Researcher: The target is an oxidoreductase from Alphaproteobacteria, and the binder is a nanobody.
Target sequence: MPTVLAEFTDLPGTQAAVGRSGGHVVVADRPEGAAGGAGLGFNGAQLLALALGACLCNDLRYLAHRRGVAIATLSVRVALQLDGDPVVATSAELTVDCRLADGSPGLALIDEARDSSMVALTLARGIPVTITPRA
Starting nanobody, also numbered sequentially along the chain: QVQLQESGGGLVQAGGSLRLSCAASGTLTDLDYIGWYRQAPGKQREWVAGILPNGRAAYADFVKGRFTISRDNAKNTVFLQMNSLKPEDTAVYYCNRLDLLTGELSEPWGKGTQVTVSS

The predicted pose of the binder on its target:
């Protein structure tokens, strides 16, 4: 049962955090001037939108590989709607442009990815989240 | 193993300017956050400014508007332009590298470069 780990620690001198998972890093912050933010990186909503898009891009590449087809171009736009107090994400729309190397649209790939994209499926069902202070 | 060397310090009158250099012995990568720190006698070392690999920078409140950090990747050098200097800016200035992947600052710290601002 695989576990994916991420850790966030301070970027020295700022209120920004450096997140790491495996061999990759991101910087998290608030917009410059927003309650001490310096605009040095993504906020949480942006990271959630990026997770949706990244997962779908990878799913399409896995499916193309398995089917033996070549993708010529791939782009994904994610629109994440926020509302409420506290603010939460209420919906997400992903728009996909996938063109195969033969010039045709990748509609079959998109249909299959829609049913198997892990982040989208996870958000659609929800998961329990526990926040615990360190003793 | 990238080593950093500070230079450009000196004696200057209040209101003057200095430009500090932090020269790296090797290539600075997209995992290298470079910070300037300072330590006055009898005080703890304090963060002054930092610059991310993509050029985004942040500053301590006590220097904002007066100091500018910049990064010249072709020369593997980070600069701290210090304008409108005040006597309270007198300190030894250090640069250090934080590895964004590990979250660790490099050890040992360099010798630093002395900045003295006379009134």
């Amino acid at each position: 049962m695989p576990t994916v780990l991420a850790e966030f620690t301070d970027l020295p001198g700022t209120q920004a955090a450096v997140g790491r998972s495996g061999g990759h890093v991101v910087v998290a912050d608030r917009p410059e001037g927003a309650a001490g933010g310096a605009g040095l990186g993504f906020n949480g909503a942006q990271l959630l939108a990026l997770a949706l898009g990244a997962c779908l891009c990878n799913d399409l590449r896995y499916l193309a590989h398995r089917r033996g087809v070549a993708i010529a171009t791939l782009s994904v736009r994610v629109a994440l709607q926020l509302d409420g107090d506290p603010v939460v994400a209420t919906s997400a729309e992903l728009t996909v442009d996938c063109r195969l190397a033969d010039g045709s649209p990748g509609l079959a790939l998109i249909d299959e990815a829609r049913d198997s994209s892990m982040v989208a499926l996870t958000l659609a069902r929800g998961i329990p989240v526990t926040i615990t202070p360190r003793a | 193993q990238v080593q950093l060397q500070e230079s450009g310090g000196g004696l200057v009158q209040a209101g003057g300017s200095l430009r500090l250099s932090c020269a790296a012995s090797g290539t600075l990568t997209d995992l290298d956050y470079i910070g300037w720190y300072r330590q006055a006698p009898g005080k703890q070392r304090e963060w002054v400014a930092g610059i991310l690999p993509n050029g985004r920078a942040a500053y301590a409140d006590f220097v904002k508007g007066r100091f500018t950090i910049s990064r010249d990747n072709a020369k593997n050098t980070v600069f701290l332009q210090m304008n409108s200097l005040k006597p309270e800016d007198t300190a030894v200035y250090y640069c250090n590298r934080l590895d964004l992947l590990t979250g660790e600052l490099s050890e040992p710290w360099g010798k630093g470069t002395q900045v003295t601002v006379s009134s």
Every structure and every binding result discussed here is computed by a model; none is a laboratory measurement.

Researcher: The first variant is p.Gly103Trp, in CDR3. The parent's glycine has only marginal contact with the target's Arg20. What does the mutation do?

Modeller: It is superior by the score, so Trp103 joins the parent. The new side chain lies against the target's Glu7, Phe8, Thr9, Val18 and Arg20. A broad aromatic surface probably covers ground that glycine, with no side chain, leaves open. The backbone hydrogen bond from the binder's Leu100 to Arg20 is lost along the way.

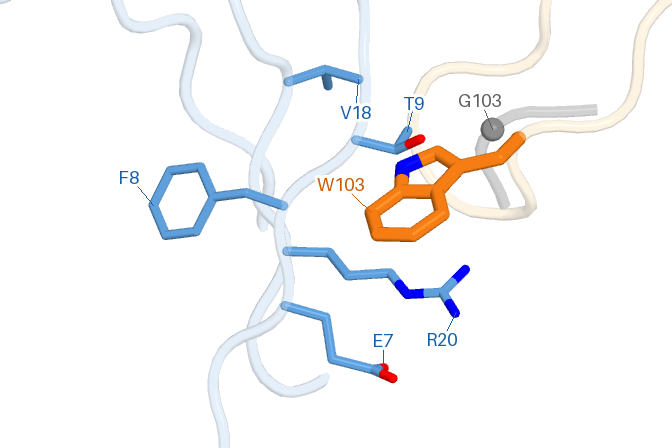
The p.Gly103Trp mutation, with the old residue in gray, the new side chain in orange and the target's Glu7, Phe8, Thr9, Val18 and Arg20 in blue. In every panel, a dashed line is a polar contact in that particular model; only those that persist from model to model count as bonds in the text.

Researcher: Next is a double variant, p.Tyr33Phe with p.Leu98Ala. Tyr33, in CDR1, packs against the target's Leu11 and Pro12, and its side chain hydrogen-bonds to Pro12's backbone. Leu98, in CDR3, also packs on Pro12.

Modeller: The pair is expected to hurt badly, and the parent stays. The model no longer places the complex with confidence, so there are no new contacts to interpret. Phenylalanine can't make tyrosine's hydroxyl hydrogen bond, and alanine offers less apolar surface than leucine. Either loss could matter; the pair doesn't separate them.

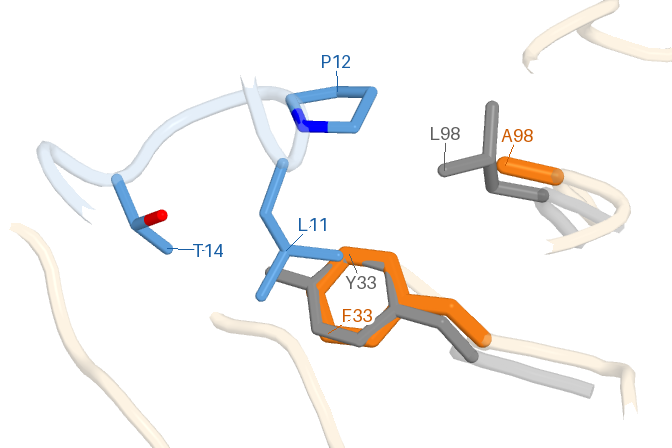
The p.Tyr33Phe and p.Leu98Ala mutations beside the target's Leu11, Pro12 and Thr14.

Researcher: What about p.Ala57Ser in CDR2? Ala57 sits at the edge of the interface, just brushing the target's Leu40.

Modeller: The calculation favors neither version, and the parent is kept. Ser57 has the same marginal contact with Leu40. A small polar group is probably tolerated because so little depends on this side chain.

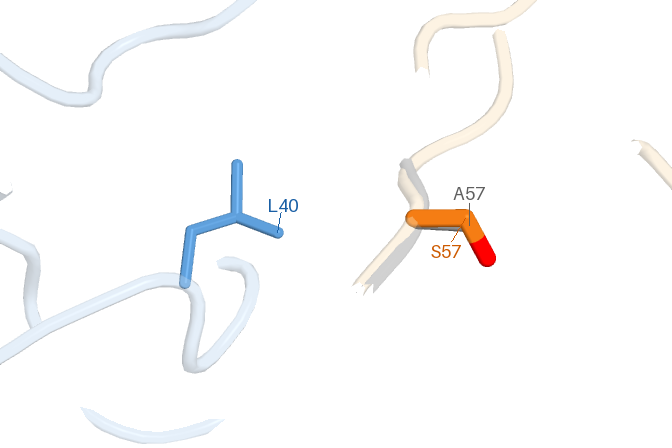
The p.Ala57Ser mutation beside the target's Leu40.

Researcher: Now p.Thr102Arg, next to Trp103 in CDR3. Thr102 makes only slight contact with the target's Arg20.

Modeller: This variant is strongly disfavored by the calculation, so Thr102 remains. No reliable placement survives from which to read contacts. A likely reason is repulsion, since the mutation brings a second positive charge close to Arg20.

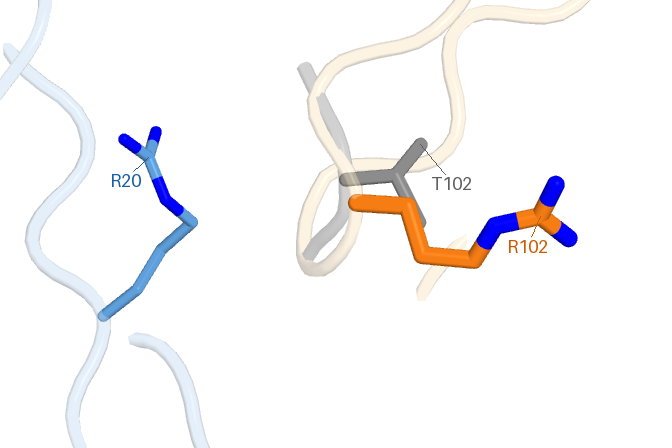
The p.Thr102Arg mutation beside the target's Arg20.

Researcher: Does position 103 need tryptophan itself, or will another aromatic do? The variant is p.Trp103Phe, and the parent's Trp103 covers the target's Glu7, Phe8, Thr9, Val18 and Arg20.

Modeller: Phenylalanine is expected to be a much weaker binder, and Trp103 stays. Phe103 still packs on Thr9, Val18 and Arg20 and adds Asp10, but it gives up Glu7 and Phe8. Elsewhere, Tyr33 no longer packs on Pro12, Trp47 loses its hydrogen bond to Pro12's backbone, and Leu100 leaves Val25. The smaller ring probably fills this site less well.

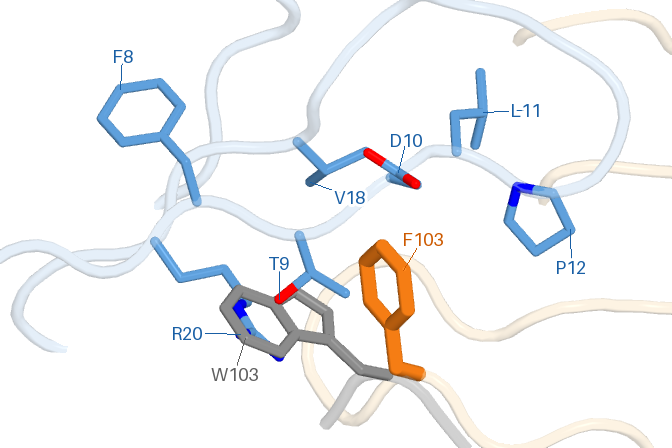
The p.Trp103Phe mutation beside the target's Phe8, Thr9, Asp10, Leu11, Pro12, Val18 and Arg20.

Researcher: Then p.Ala57Ser returns, joined by p.Leu105Arg. Ala57 still only grazes Leu40, and Leu105, late in CDR3, has no steady contact with the target.

Modeller: Together they are superior by the score, and both enter the parent. Ser57 behaves as before, while Arg105 now packs on the target's Pro12. Since p.Ala57Ser alone changes nothing against this same parent, the gain probably comes from Arg105, whose longer side chain can reach the target.

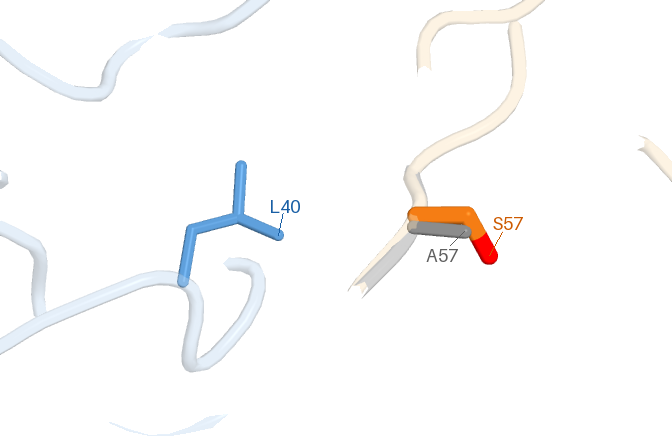
The p.Ala57Ser mutation, made here together with p.Leu105Arg, beside the target's Leu40.

Researcher: Back to position 102, this time without adding charge: p.Thr102Gly. In the current parent, Thr102's backbone hydrogen-bonds to the target's Arg20.

Modeller: The mutation is expected to hurt severely, and the parent is unchanged. The predicted complex loses its definition. Glycine makes a chain more flexible, which may unsettle the loop, so charge can't be the only concern at this position.

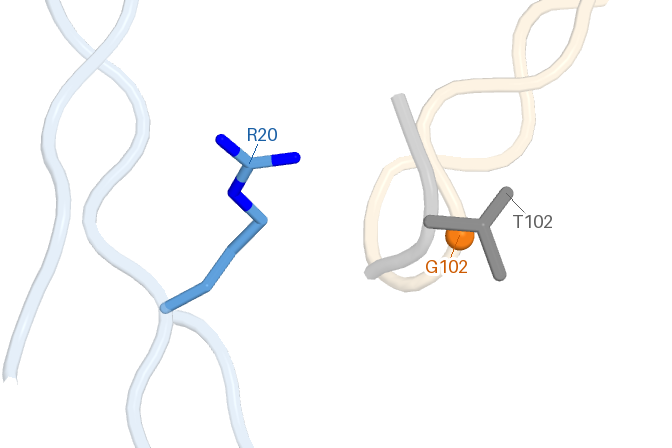
The p.Thr102Gly mutation beside the target's Arg20.

Researcher: Position 57 accepts serine. Does its neighbour? The variant is p.Ala58Ser, and Ala58, in CDR2, packs directly on the target's Leu40.

Modeller: By the score it is far inferior, so Ala58 stays. No dependable pose remains. Unlike residue 57, this one is in full contact with Leu40, and a polar hydroxyl probably suits that apolar neighbour poorly.

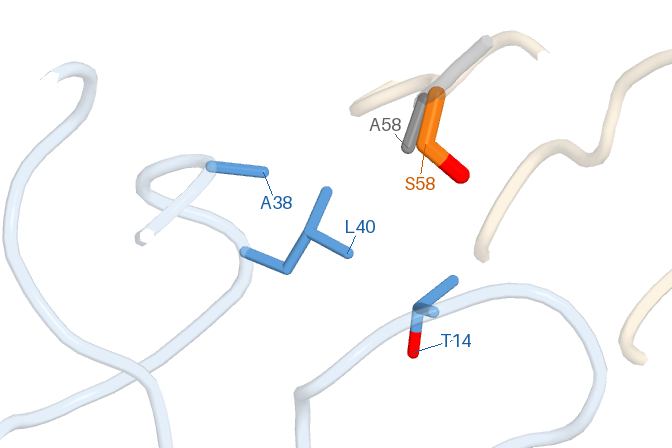
The p.Ala58Ser mutation beside the target's Thr14, Ala38 and Leu40.

Researcher: Now two CDR3 leucines turn polar: p.Leu98Ser and p.Leu101Asn. Leu98 packs on Pro12. Leu101 packs on the target's Gly23 and Val25, and its backbone hydrogen-bonds to Arg20.

Modeller: The calculation disfavors the pair by a wide margin, and the parent holds. Neither new residue can be placed with confidence. Both mutations swap apolar surface for polar groups, a plausible cause, but their separate shares are unknown.

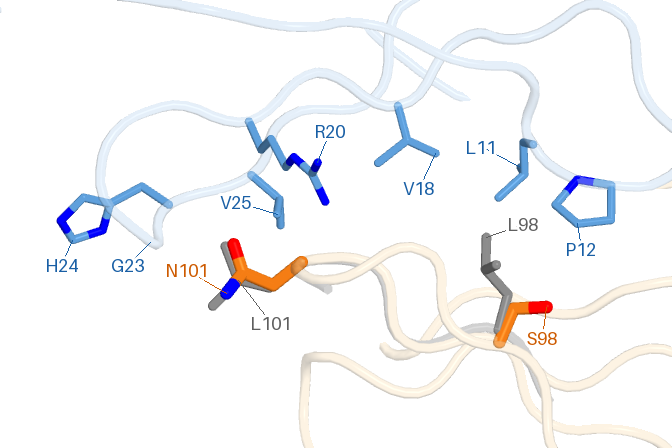
The p.Leu98Ser and p.Leu101Asn mutations beside the target's Leu11, Pro12, Val18, Arg20, Gly23, His24 and Val25.

Researcher: Does phenylalanine fare differently at 103 if Arg105 changes too? This is p.Trp103Phe with p.Arg105Thr. Trp103 covers Glu7, Phe8, Thr9, Val18 and Arg20; Arg105 packs on Pro12.

Modeller: It is expected to be a far weaker binder, so neither mutation is kept. Phe103 retains Thr9, Val18 and Arg20 but again misses Glu7 and Phe8, and Thr105 has no steady contact. Hydrogen bonds from Trp47 to Pro12's backbone and from Leu101's backbone to Arg20 also go. The smaller ring is again a likely contributor; the effect of Thr105 is not isolated.

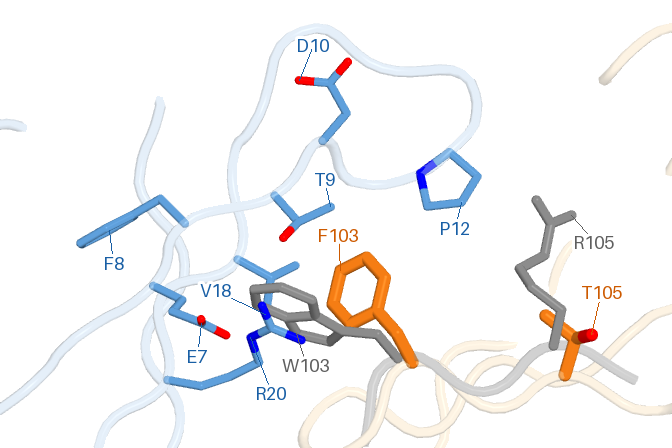
The p.Trp103Phe and p.Arg105Thr mutations beside the target's Glu7, Phe8, Thr9, Asp10, Pro12, Val18 and Arg20.

Researcher: And p.Thr102Lys with p.Arg105Thr? Thr102 contributes its backbone hydrogen bond to Arg20, and Arg105 its packing on Pro12.

Modeller: This pair is also far inferior by the score, and the parent stands. Neither new side chain holds a steady contact. Trp103 picks up Asp10 but drops Glu7, Leu100 leaves Val25, and Leu101's backbone bond to Arg20 disappears. Lysine's positive charge near Arg20 may be part of the problem, though the pair can't prove it.

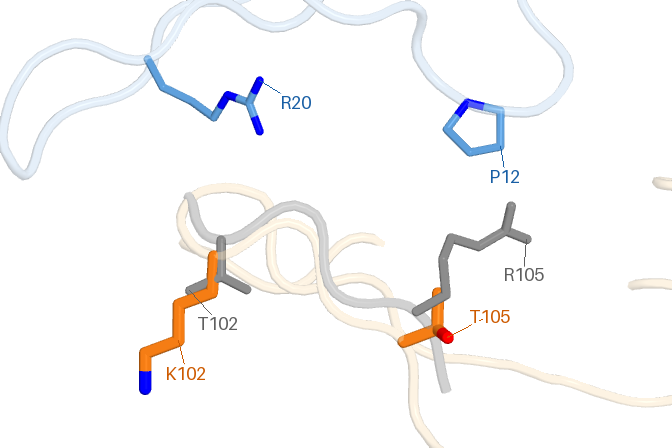
The p.Thr102Lys and p.Arg105Thr mutations beside the target's Pro12 and Arg20.

Researcher: Next, p.Leu98Trp. The leucine packs on Pro12 alone.

Modeller: The mutation is expected to help, and Trp98 becomes part of the parent. It packs on the target's Thr9, Leu11, Pro12 and Val18. The larger aromatic side chain probably covers more of this mostly apolar patch, which seems to outweigh two losses: Trp103's packing on Val18 and Arg105's on Pro12.

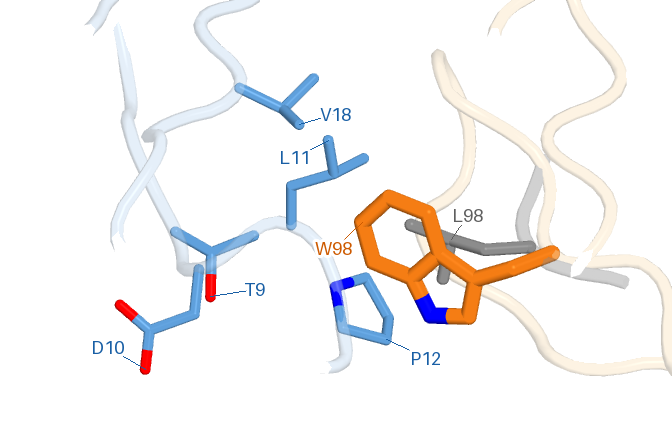
The p.Leu98Trp mutation beside the target's Thr9, Asp10, Leu11, Pro12 and Val18.

Researcher: With that parent, consider p.Leu52Phe plus p.Trp103His. Leu52, in CDR2, packs on the target's Leu11, Val27 and Leu40. Trp103 now touches Glu7, Phe8, Thr9 and Arg20.

Modeller: The pair is heavily disfavored by the calculation, leaving the parent as it was. The model has no trustworthy position for either new residue. Histidine is smaller and more polar than tryptophan, and phenylalanine may be too bulky for leucine's place, but blame can't be divided.

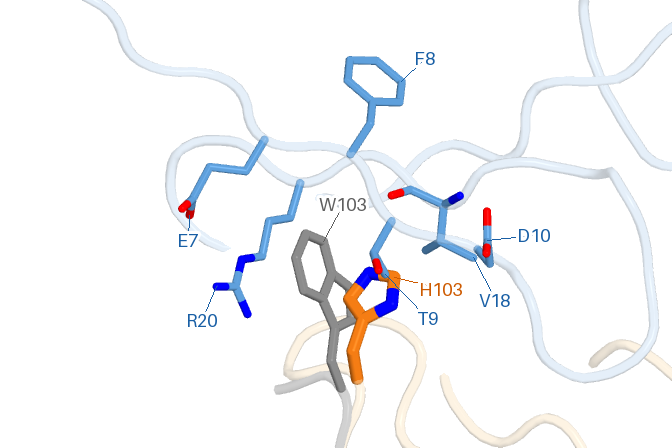
The p.Trp103His mutation, made together with p.Leu52Phe and laid onto the earlier design's pose, beside the target's Glu7, Phe8, Thr9, Asp10, Val18 and Arg20.

Researcher: What if two side chains shrink, p.Tyr33Ser and p.Leu52Ala? Tyr33 packs on Leu11 and Pro12 and hydrogen-bonds to Pro12's backbone; Leu52 packs on Leu11, Val27 and Leu40.

Modeller: Expect a much weaker binder; both original residues remain. The interface can't be modelled with confidence. Both mutations remove bulk beside Leu11, a probable cause, with the individual effects unresolved.

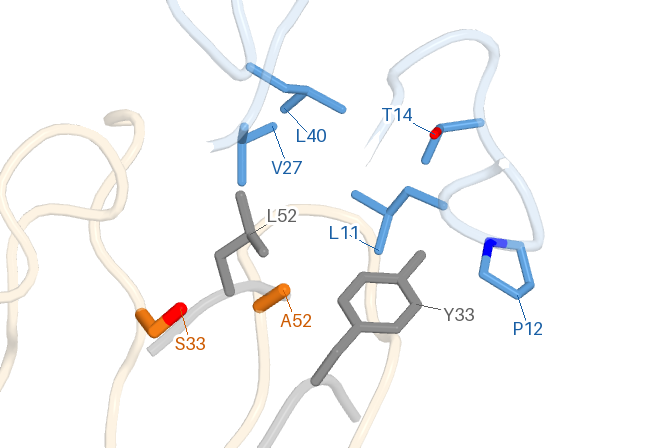
The p.Tyr33Ser and p.Leu52Ala mutations beside the target's Leu11, Pro12, Thr14, Val27 and Leu40.

Researcher: Position 103 again, with p.Trp103Arg. The tryptophan packs on Glu7, Phe8, Thr9 and Arg20.

Modeller: Arginine is inferior by the score, plainly though not drastically, and Trp103 stays. Arg103 gains side-chain hydrogen bonds to the backbone of Glu7 and Val18 and still packs on Glu7, Thr9 and Arg20. Phe8 is lost, as is Leu31's packing on Val25. Its positive charge also sits near Arg20, which probably offsets the new bonds.

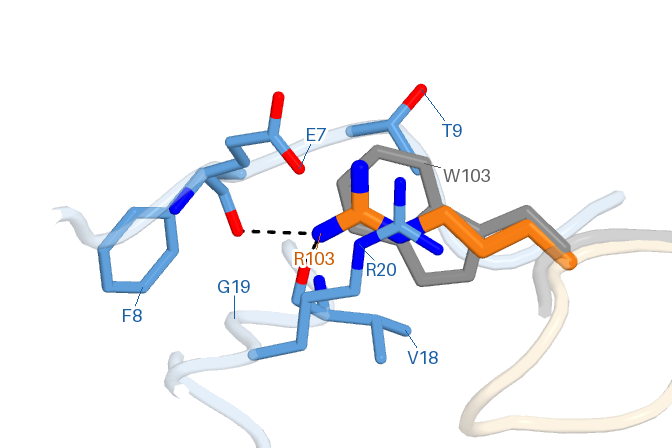
The p.Trp103Arg mutation beside the target's Glu7, Phe8, Thr9, Val18, Gly19 and Arg20.

Researcher: The same swap at the other tryptophan is p.Trp98Arg. Trp98 packs on Thr9, Leu11, Pro12 and Val18.

Modeller: Here the mutation is expected to hurt a great deal, and the parent keeps Trp98. No confident arrangement is left to examine. A charged side chain is probably a poor match for a patch that includes Leu11, Pro12 and Val18.

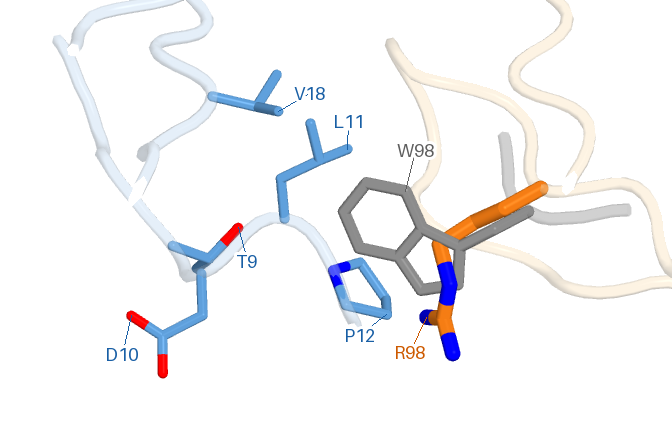
The p.Trp98Arg mutation beside the target's Thr9, Asp10, Leu11, Pro12 and Val18.

Researcher: And an apolar side chain without a ring, p.Trp103Met? Trp103's contacts are still Glu7, Phe8, Thr9 and Arg20.

Modeller: Methionine is far inferior by the score, so the parent stands. Met103 packs on Pro12, Val18 and Arg20 instead, abandoning Glu7, Phe8 and Thr9. Leu31 loses Val25, Trp47 its hydrogen bond to Pro12's backbone, and Trp98 its packing on Thr9. Being apolar is apparently not enough; the broad aromatic surface seems to matter.

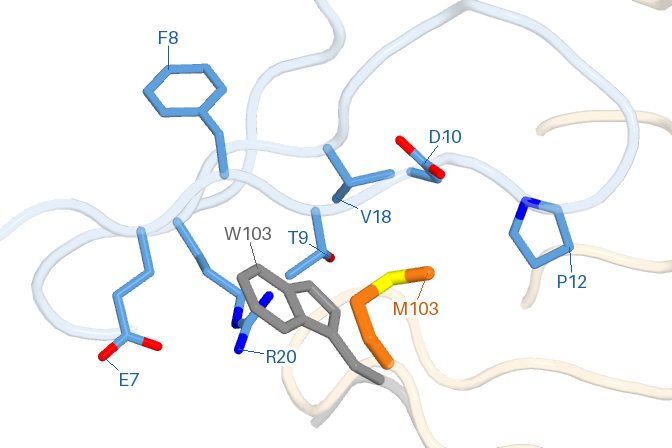
The p.Trp103Met mutation beside the target's Glu7, Phe8, Thr9, Asp10, Pro12, Val18 and Arg20.

Researcher: Which design is best overall, then?

Modeller: The parent carrying p.Ala57Ser, p.Leu98Trp, p.Gly103Trp and p.Leu105Arg. It is expected to be a far stronger binder than the starting nanobody, and its predicted interface is confident.
Best design: QVQLQESGGGLVQAGGSLRLSCAASGTLTDLDYIGWYRQAPGKQREWVAGILPNGRSAYADFVKGRFTISRDNAKNTVFLQMNSLKPEDTAVYYCNRWDLLTWERSEPWGKGTQVTVSS

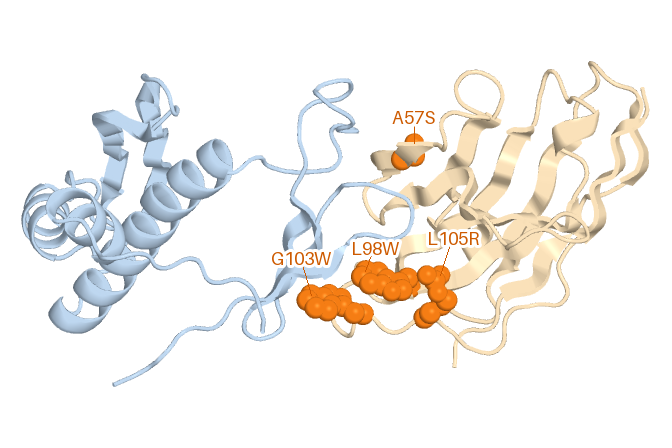
The whole complex, with the target in pale blue, the nanobody in pale orange and the side chains that differ from the start as orange spheres.

Researcher: What does this target want from a binder?

Modeller: The predictions favor two tryptophans in CDR3. Trp103 covers Glu7, Phe8, Thr9 and Arg20, and each replacement tested alone there, phenylalanine, arginine or methionine, is inferior. Trp98 covers Thr9, Leu11, Pro12 and Val18; leucine is weaker there and arginine far worse.

Around them, the predictions favor keeping a small apolar residue at 58, against Leu40, and threonine at 102, where both arginine and glycine fail. Tyr33, Leu52 and Leu101 look important too, for a hydroxyl bond to Pro12 and for apolar packing, but they change only in pairs, so that advice is less certain. Leu31, Trp47, Arg56 and Leu100 also touch the target, yet no variant tests them.

Position 57 is permissive. Arg105 probably helps, although its contact with Pro12 is gone once Trp98 arrives, so its role in the best design is unclear.

What to avoid, on these predictions, is added positive charge near Arg20, polar groups against Leu40, and trading either tryptophan for something smaller or charged.